The target is a DUF4936 domain-containing protein from Burkholderiales.

Target sequence: MSDDFAALTATLPRSLFVYYRVPLAHQAAAREAINEIQQRLHEEHPGLTTRLMQRADTLEGSPEATWMEVYEHPNGVNAACEARLRDLADALPQGLIGARHVETFCPMASGL

Starting nanobody binder, numbered sequentially along its chain: QVQLVESGGGLVQAGGSLRLSCAASGSDLRFYNIGWYRQAPGKQRELVAAILSSGRAIYADSVKGRFTLSRDNAKNTVYLQMNSLKPEDTAVYYCNVKKGRNYWGQGTQVTVSS

This is the structural model for those sequences.
């Protein structure tokens, strides 16, 4: 009973949520660089879904935006994809984006 | 060990043009993202433009449309063509490559007079 439950939770598909600050002066350049990373991952990992979002309630006059990258796959984002994302992001020009914060989530109830 | 040498800086009138070069040794630039940065007196170093390993160039808003990156693979060199120069472009320009760590050149001075 408990071993079956643990095995099921261990195999739940993981999604990655990655957020960071982006200087306003670099938003267009950062968008192009992140789009290229996401395009590369699409080509290398069939079925991968990606999104790029920004914080909707950024304070007026802030010198930075906050962005969120979202990575999902029907079978979960595997270790190879996660490592590839890390390598591609590590190669980004210094100062283009702020420090990346990576969080992983798995689904809860159906449809939620 | 990667070594980067910038050249092509100088004094130019506003509206003029300069072409900066970044020649590399110890690494094949085709496989890495190469960035150009600048630092004006009293300011922090800022990203100006970068050419990604894919060949795609990206630009800071302040220079987009005026500056153009290109790469000569045979010479292992990246060029920054700077057109329609303005006094606010005055700075020391550095090139950078990240290969495990960041490698920087010594910089080349660009001065734009009115």

All structures and binding effects described here are inferred by computation, not measured.

## Candidate 1: position 57

With A57G in CDR2, predicted affinity increases. The binder's Ala57 only grazes target Glu32, and glycine does the same, so the contacts do not explain the gain. Glycine's extra backbone freedom may suit the loop. This candidate becomes the running best.

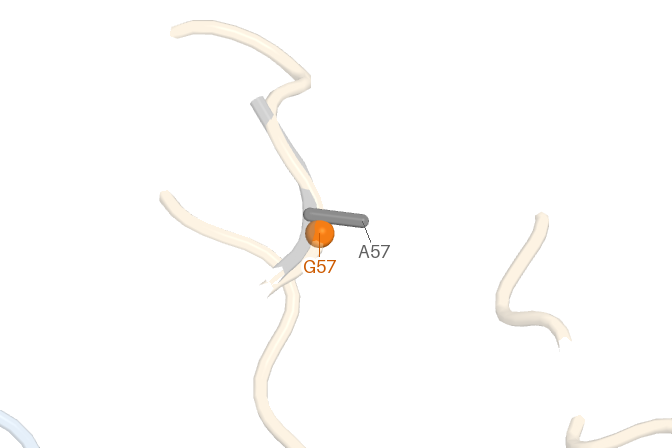
Close-up of A57G, with no target residue near enough to draw; throughout the close-ups, old side chains are gray, new ones orange and target residues blue. Here and below, any dashes link polar atoms that lie close in one sampled model; the description keeps to bonds found in a majority of the models.

## Candidate 2: positions 52 and 58

The CDR2 swaps L52Y and I58K make a far poorer predicted binder. In the running best, Leu52 rests against target Ala33 and Pro93, and Ile58 against target Ala29, Glu32 and Leu96. The variant has no reliable modelled placement. A bulkier ring and a charged side chain may both be awkward on this mostly nonpolar patch, but their effects cannot be separated.

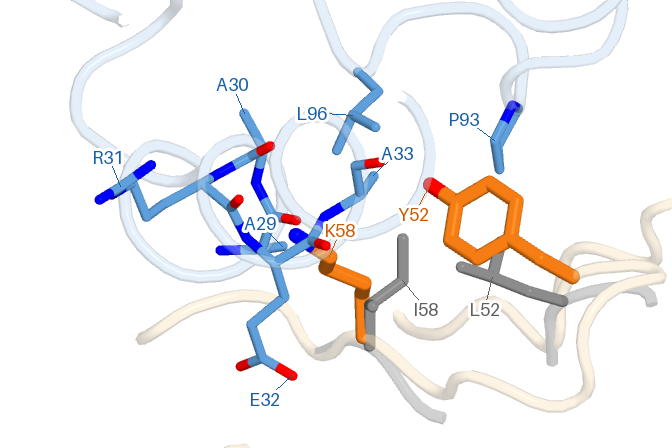
I58K and L52Y laid onto the earlier pose, near target Ala29, Glu32, Ala33, Pro93 and Leu96.

## Candidate 3: position 54

Computed binding goes down sharply with S54G in CDR2. The binder's Ser54 hydrogen-bonds to Glu36 on a target helix, whereas glycine merely brushes target Glu36 and Arg40. Binder Leu52 gains contact with Glu36, apparently without making up for the lost hydroxyl. Serine stays.

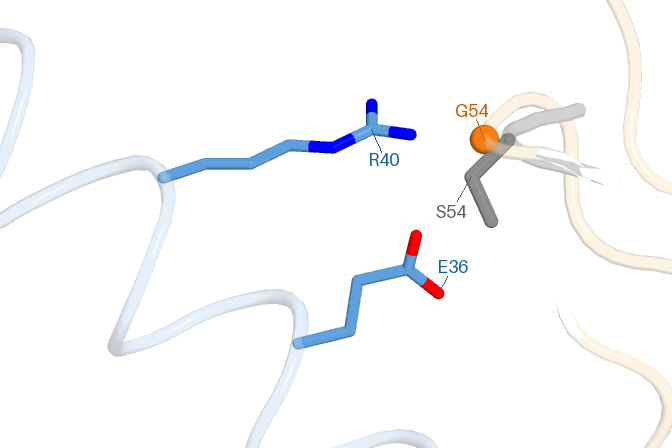
S54G beside target Glu36 and Arg40.

## Candidate 4: positions 56, 59, 98 and 102

Combining R56P and Y59N in CDR2 with K98H and N102R in CDR3 is expected to hurt badly. In the running best, Arg56 forms salt bridges with target Glu32 and Glu36, and Tyr59 lightly touches target Ala29. Binder Lys98 hydrogen-bonds to the backbone of target Asp90, and binder Asn102 to target Gln94. The variant cannot be positioned with confidence, and no single swap can be blamed. None is kept.

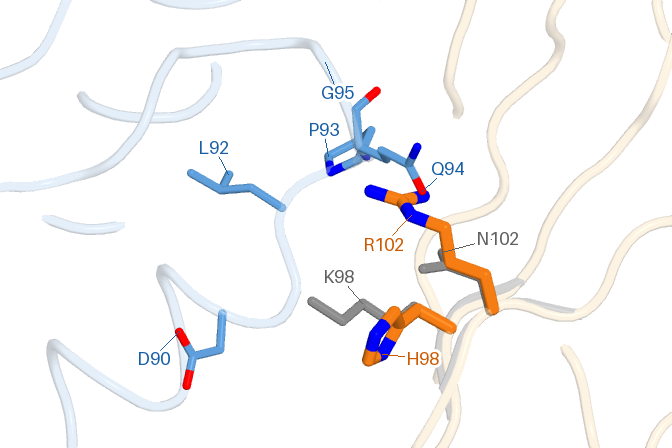
N102R and K98H laid onto the earlier pose, near target Asp90, Leu92, Pro93, Gln94 and Gly95.

## Candidate 5: position 102

N102S in CDR3 leaves predicted affinity about the same. Serine hydrogen-bonds to target Gln94 just as asparagine does, suggesting that either small polar side chain serves here. The running best keeps Asn102.

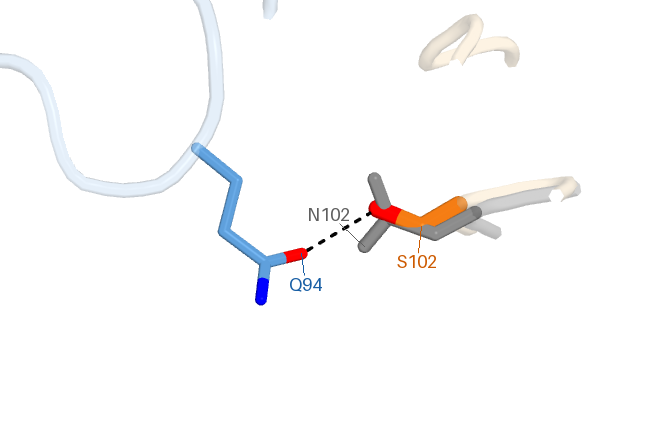
N102S beside target Gln94.

## Candidate 6: positions 33, 54, 56 and 98

Predicted affinity decreases steeply when N33S, S54A, R56T and K98R come together. In the running best, Asn33 in CDR1 and Lys98 hydrogen-bond to the target backbone at Ala91 and Asp90, respectively. Binder Ser54 and Arg56 engage the target's helical glutamates. No dependable complex emerges for the variant. Alanine lacks the hydroxyl, as glycine does in candidate 3, which makes S54A a suspect, though it is not isolated. The set is dropped.

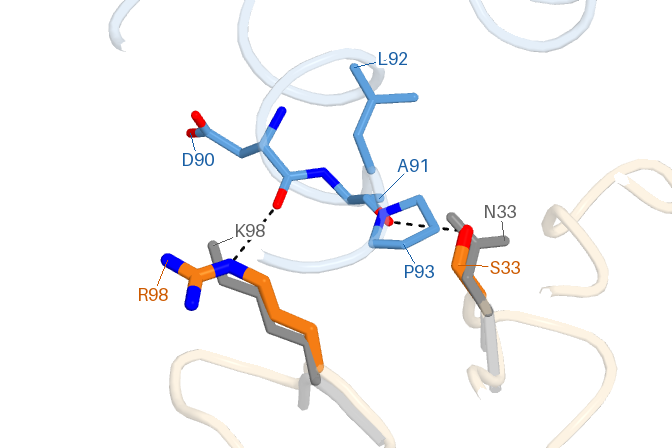
N33S and K98R near target Asp90, Ala91, Leu92 and Pro93.

## Candidate 7: positions 56 and 102

R56L with N102Q gives a better predicted binder. At binder position 56, the salt bridges to target Glu32 and Glu36 give way to leucine lying against those same residues. Binder Gln102 keeps the hydrogen bond to target Gln94 and adds close packing against it.

Glutamate has nonpolar carbons below its charged tip that leucine can cover, while exposed salt bridges often yield little because water competes for the charges. That could explain the gain, but so could glutamine's longer reach. Both swaps enter the running best.

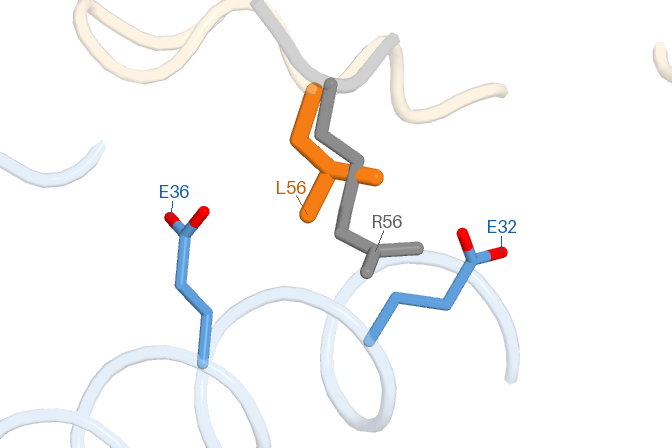
R56L beside target Glu32 and Glu36.

## Candidate 8: position 56

L56P sends computed binding down a long way. The binder's Leu56 covers target Glu32 and Glu36, while the proline variant has no trustworthy placement. Proline is also nonpolar, but it has less reach and restricts the backbone, so it may distort CDR2. It could also have contributed to the loss in candidate 4. Leucine stays.

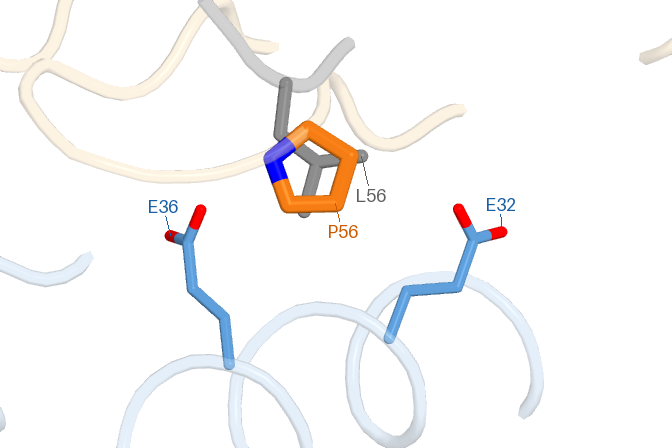
L56P laid onto the earlier pose, beside target Glu32 and Glu36.

## Candidate 9: positions 33 and 54

N33H and S54I together are expected to hurt severely. They replace the binder's hydrogen-bonding partners for the backbone of target Ala91 and for target Glu36, and the resulting complex is too uncertain to read. Isoleucine cannot reproduce serine's bond, and histidine may crowd the target loop. Neither is carried forward.

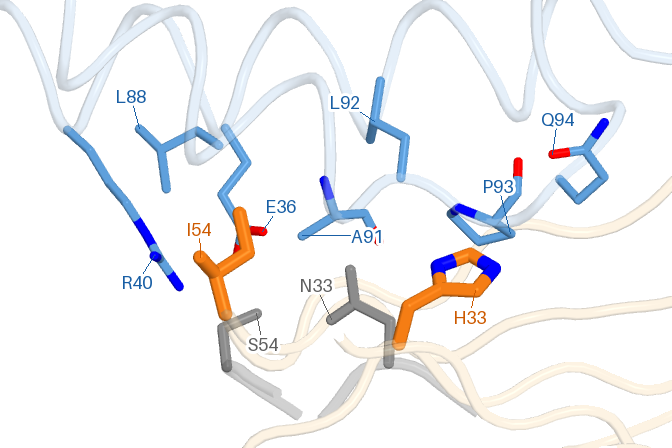
N33H and S54I laid onto the earlier pose, with target residues including Glu36, Arg40, Ala91 and Pro93.

## Candidate 10: position 34

Computed binding is essentially unchanged by I34V in CDR1. Neither isoleucine nor valine makes lasting contact with the target, consistent with a conservative swap having little effect. The running best is unchanged.

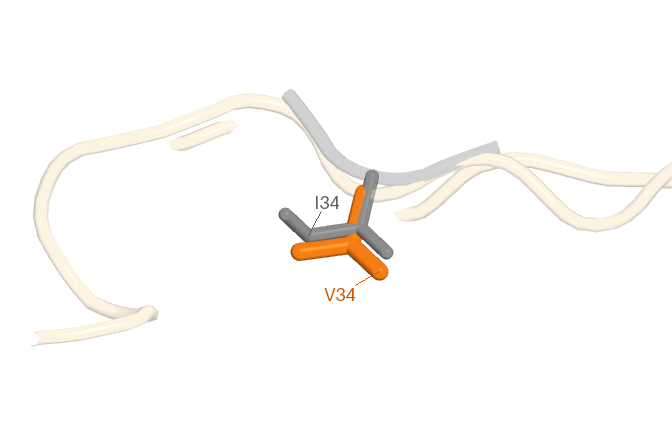
Close-up of I34V, with no target residue near enough to draw.

## Candidate 11: position 54

S54N yields a much poorer predicted binder. Asparagine could in principle replace serine's hydrogen bond to target Glu36, yet the variant finds no convincing pose. Polarity alone seems insufficient, and the length and geometry of the donor probably matter. Ser54 remains in the binder.

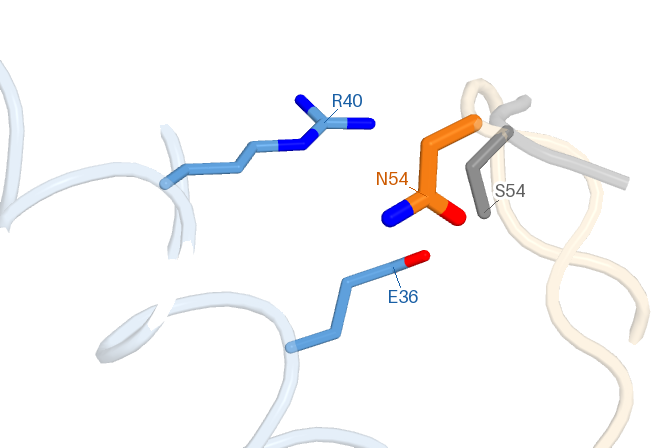
S54N laid onto the earlier pose, beside target Glu36 and Arg40.

## Candidate 12: positions 28, 33, 34 and 58

Predicted affinity increases with D28I, N33S and I34V in CDR1 plus I58L in CDR2. Binder positions 28 and 34 have no sustained target contact before or after. Binder Ser33 gives up asparagine's hydrogen bond to the backbone of target Ala91 and only skims Ala91, Leu92 and Pro93.

At binder position 58, isoleucine meets target Ala29 and Leu96, whereas leucine meets Ala29, Ala33 and Pro93, spanning helix and loop. Meanwhile, binder Leu52 loses contact with target Ala33, and binder Gln102 loses its hydrogen bond to target Gln94. Better nonpolar fit may outweigh the lost bonds, although no swap can take the credit alone. All four pass into the running best.

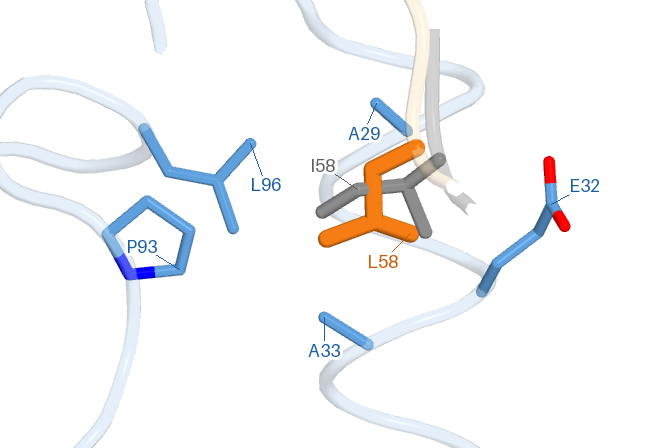
I58L among target Ala29, Glu32, Ala33, Pro93 and Leu96.

## Candidate 13: positions 58 and 102

Under the reversions L58I and Q102N, computed binding goes down. Binder Ile58 returns to target Ala29 and Leu96, leaving Ala33 and Pro93, and binder Leu52 regains Ala33. Binder Asn102 both contacts and hydrogen-bonds to target Gln94, where glutamine only leans against it. A loss despite that restored bond fits the idea that leucine's shape matters at 58, but the paired swaps leave this unproven. Leu58 and Gln102 stay.

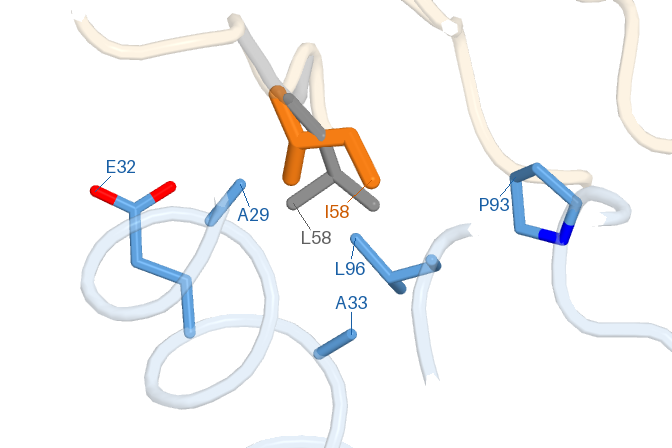
L58I among target Ala29, Glu32, Ala33, Pro93 and Leu96.

## Candidate 14: positions 33 and 59

S33L with Y59L causes a large decrease in predicted affinity. Both original binder residues make only glancing contact, Ser33 with the target's Ala91 to Pro93 stretch and Tyr59 with target Ala29. The variant has no credible placement. Leucine may be too bulky at 33, or Tyr59 may support the binder's own structure. Both swaps are set aside.

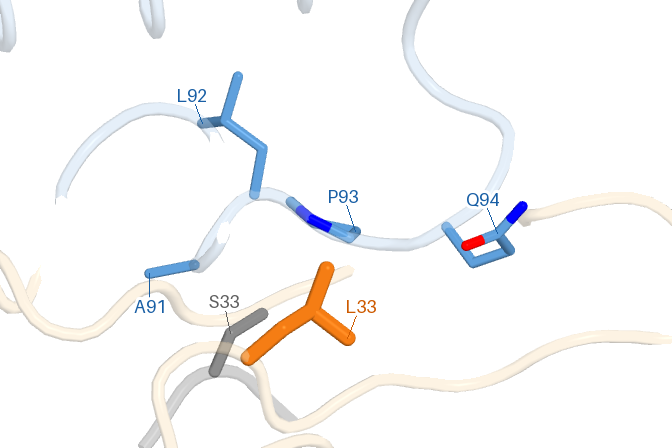
S33L laid onto the earlier pose, near target Ala91, Leu92, Pro93 and Gln94.

## Candidate 15: positions 50, 56, 57 and 58

The CDR2 swaps A50P, L56F, G57L and L58D are expected to hurt greatly. In the running best, Ala50 sits against target Pro93, Leu56 covers target Glu32 and Glu36, Gly57 grazes Glu32, and Leu58 fills the nonpolar patch. The variant's pose is unresolved. Aspartate would put a negative charge on that patch near Glu32, while the other swaps add bulk or backbone constraint. Any could contribute, and none is kept.

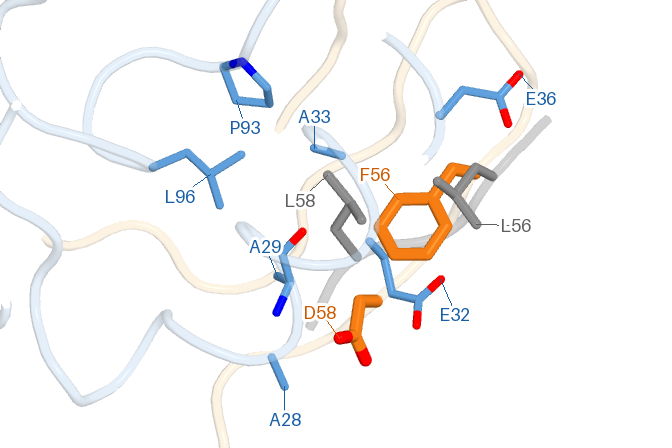
L56F and L58D with target residues including Ala29, Glu32, Ala33, Glu36 and Pro93.

## Candidate 16: positions 33 and 54

Computed binding goes down heavily with S33E and S54W. Binder Ser33 lies lightly against the target loop at Ala91 to Pro93, and binder Ser54 bonds to target Glu36. With both enlarged, no reliable arrangement is found. Crowding or a poorly placed charge could be responsible. Both serines remain.

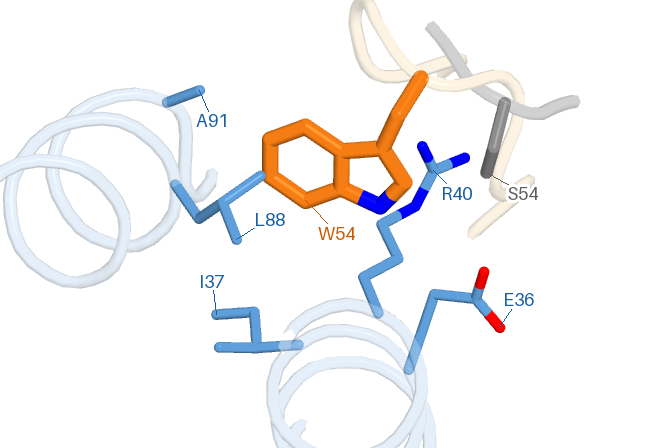
S54W near target Glu36, Ile37, Arg40, Leu88 and Ala91.

## Candidate 17: position 56

L56K makes a poorer predicted binder. Lysine lies along target Glu32 and forms a salt bridge with it, but loses leucine's contact with target Glu36. Binder Gln102 also regains its hydrogen bond to target Gln94. Since these polar gains do not compensate, covering both glutamates appears more useful than pairing with one. Leu56 is retained.

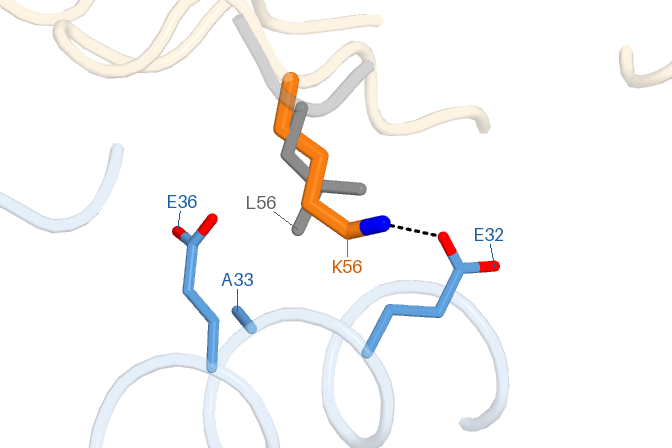
L56K beside target Glu32, Ala33 and Glu36.

## Candidate 18: position 54

Predicted affinity decreases with S54R. Arginine replaces serine's hydrogen bond with a salt bridge to target Glu36, but also presses against the like-charged target Arg40. Binder Gln102 again recovers its bond to target Gln94. Keeping a polar link to Glu36 may explain why the loss is milder than with glycine or asparagine, while repulsion from Arg40 may explain why serine is still preferred. The swap is not kept.

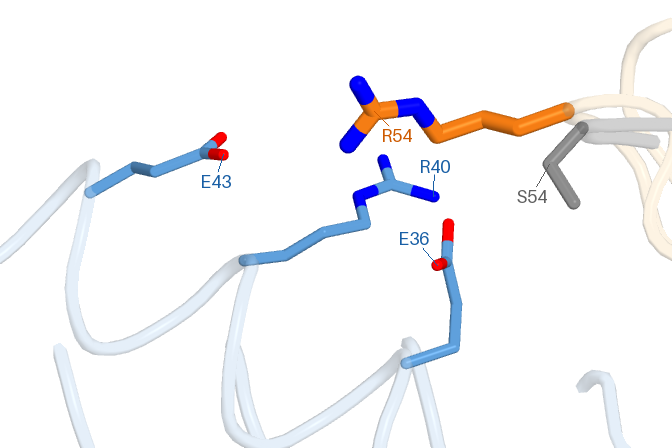
S54R near target Glu36, Arg40 and Glu43.

## Candidate 19: positions 33, 56, 98 and 102

Together, S33N, L56R, K98H and Q102N are expected to hurt. Binder Asn33 restores the hydrogen bond to the backbone of target Ala91, and binder Arg56 trades leucine's packing for salt bridges to target Glu32 and Glu36. Binder His98 keeps lysine's bond to the backbone of target Asp90 and also nestles against Asp90 and Ala91. Binder Asn102 hydrogen-bonds to target Gln94 in place of glutamine's packing.

Binder Leu58, meanwhile, shifts from target Pro93 toward Glu32. The richer polar network may come at the cost of nonpolar fit, though no swap is isolated. The running best stands.

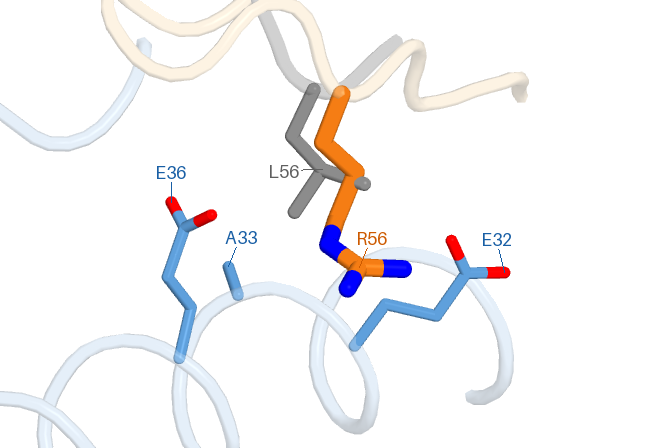
L56R beside target Glu32, Ala33 and Glu36.

## What this target wants from a binder

The best design overall is candidate 12, carrying D28I, N33S, I34V, R56L, A57G, I58L and N102Q. It is a far better predicted binder than the start, and its interface is modelled with confidence.

Final sequence: QVQLVESGGGLVQAGGSLRLSCAASGSILRFYSVGWYRQAPGKQRELVAAILSSGLGLYADSVKGRFTLSRDNAKNTVYLQMNSLKPEDTAVYYCNVKKGRQYWGQGTQVTVSS

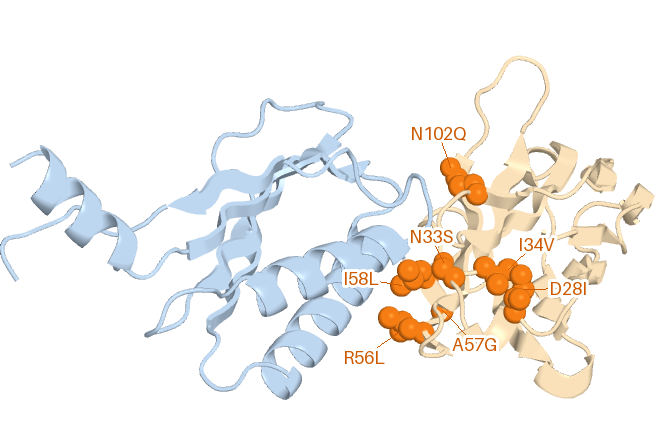
The whole final complex, with the target pale blue, the binder pale orange and side chains that differ from the start as orange spheres.

The predictions favor compact nonpolar side chains around target Pro93 and the neighboring helix. Binder Leu47, Ala50, Leu52 and Leu58 all meet Pro93. Leu58 also reaches target Ala29 and Ala33, and Leu47 reaches target His26 and Leu96. Binder Leu56 covers target Glu32 and Glu36, and glycine is preferred to alanine next door at 57.

Among the polar contacts, binder Ser54 bonding to target Glu36 is the best supported, since every replacement tried alone lowers predicted affinity. Binder Lys98 hydrogen-bonds to the backbone of target Asp90, a bond histidine can also make. Binder position 102 accommodates neutral polar residues beside target Gln94, and position 33 accommodates serine or asparagine. The binder's framework adds bonds from Tyr37 to the backbone of target Gln94 and from the Asp61 backbone to that of target Ala25, plus a salt bridge from Lys64 to target Glu32. These framework positions are never varied, so their worth is untested.

The predictions argue against replacing Ser54 and against proline or lysine at binder position 56. On weaker evidence from combined swaps, they also disfavor large residues at 33, tyrosine at 52 and charge at 58. Across these candidates, they tend to favor close nonpolar fit with a well-placed serine over extra salt bridges and hydrogen bonds.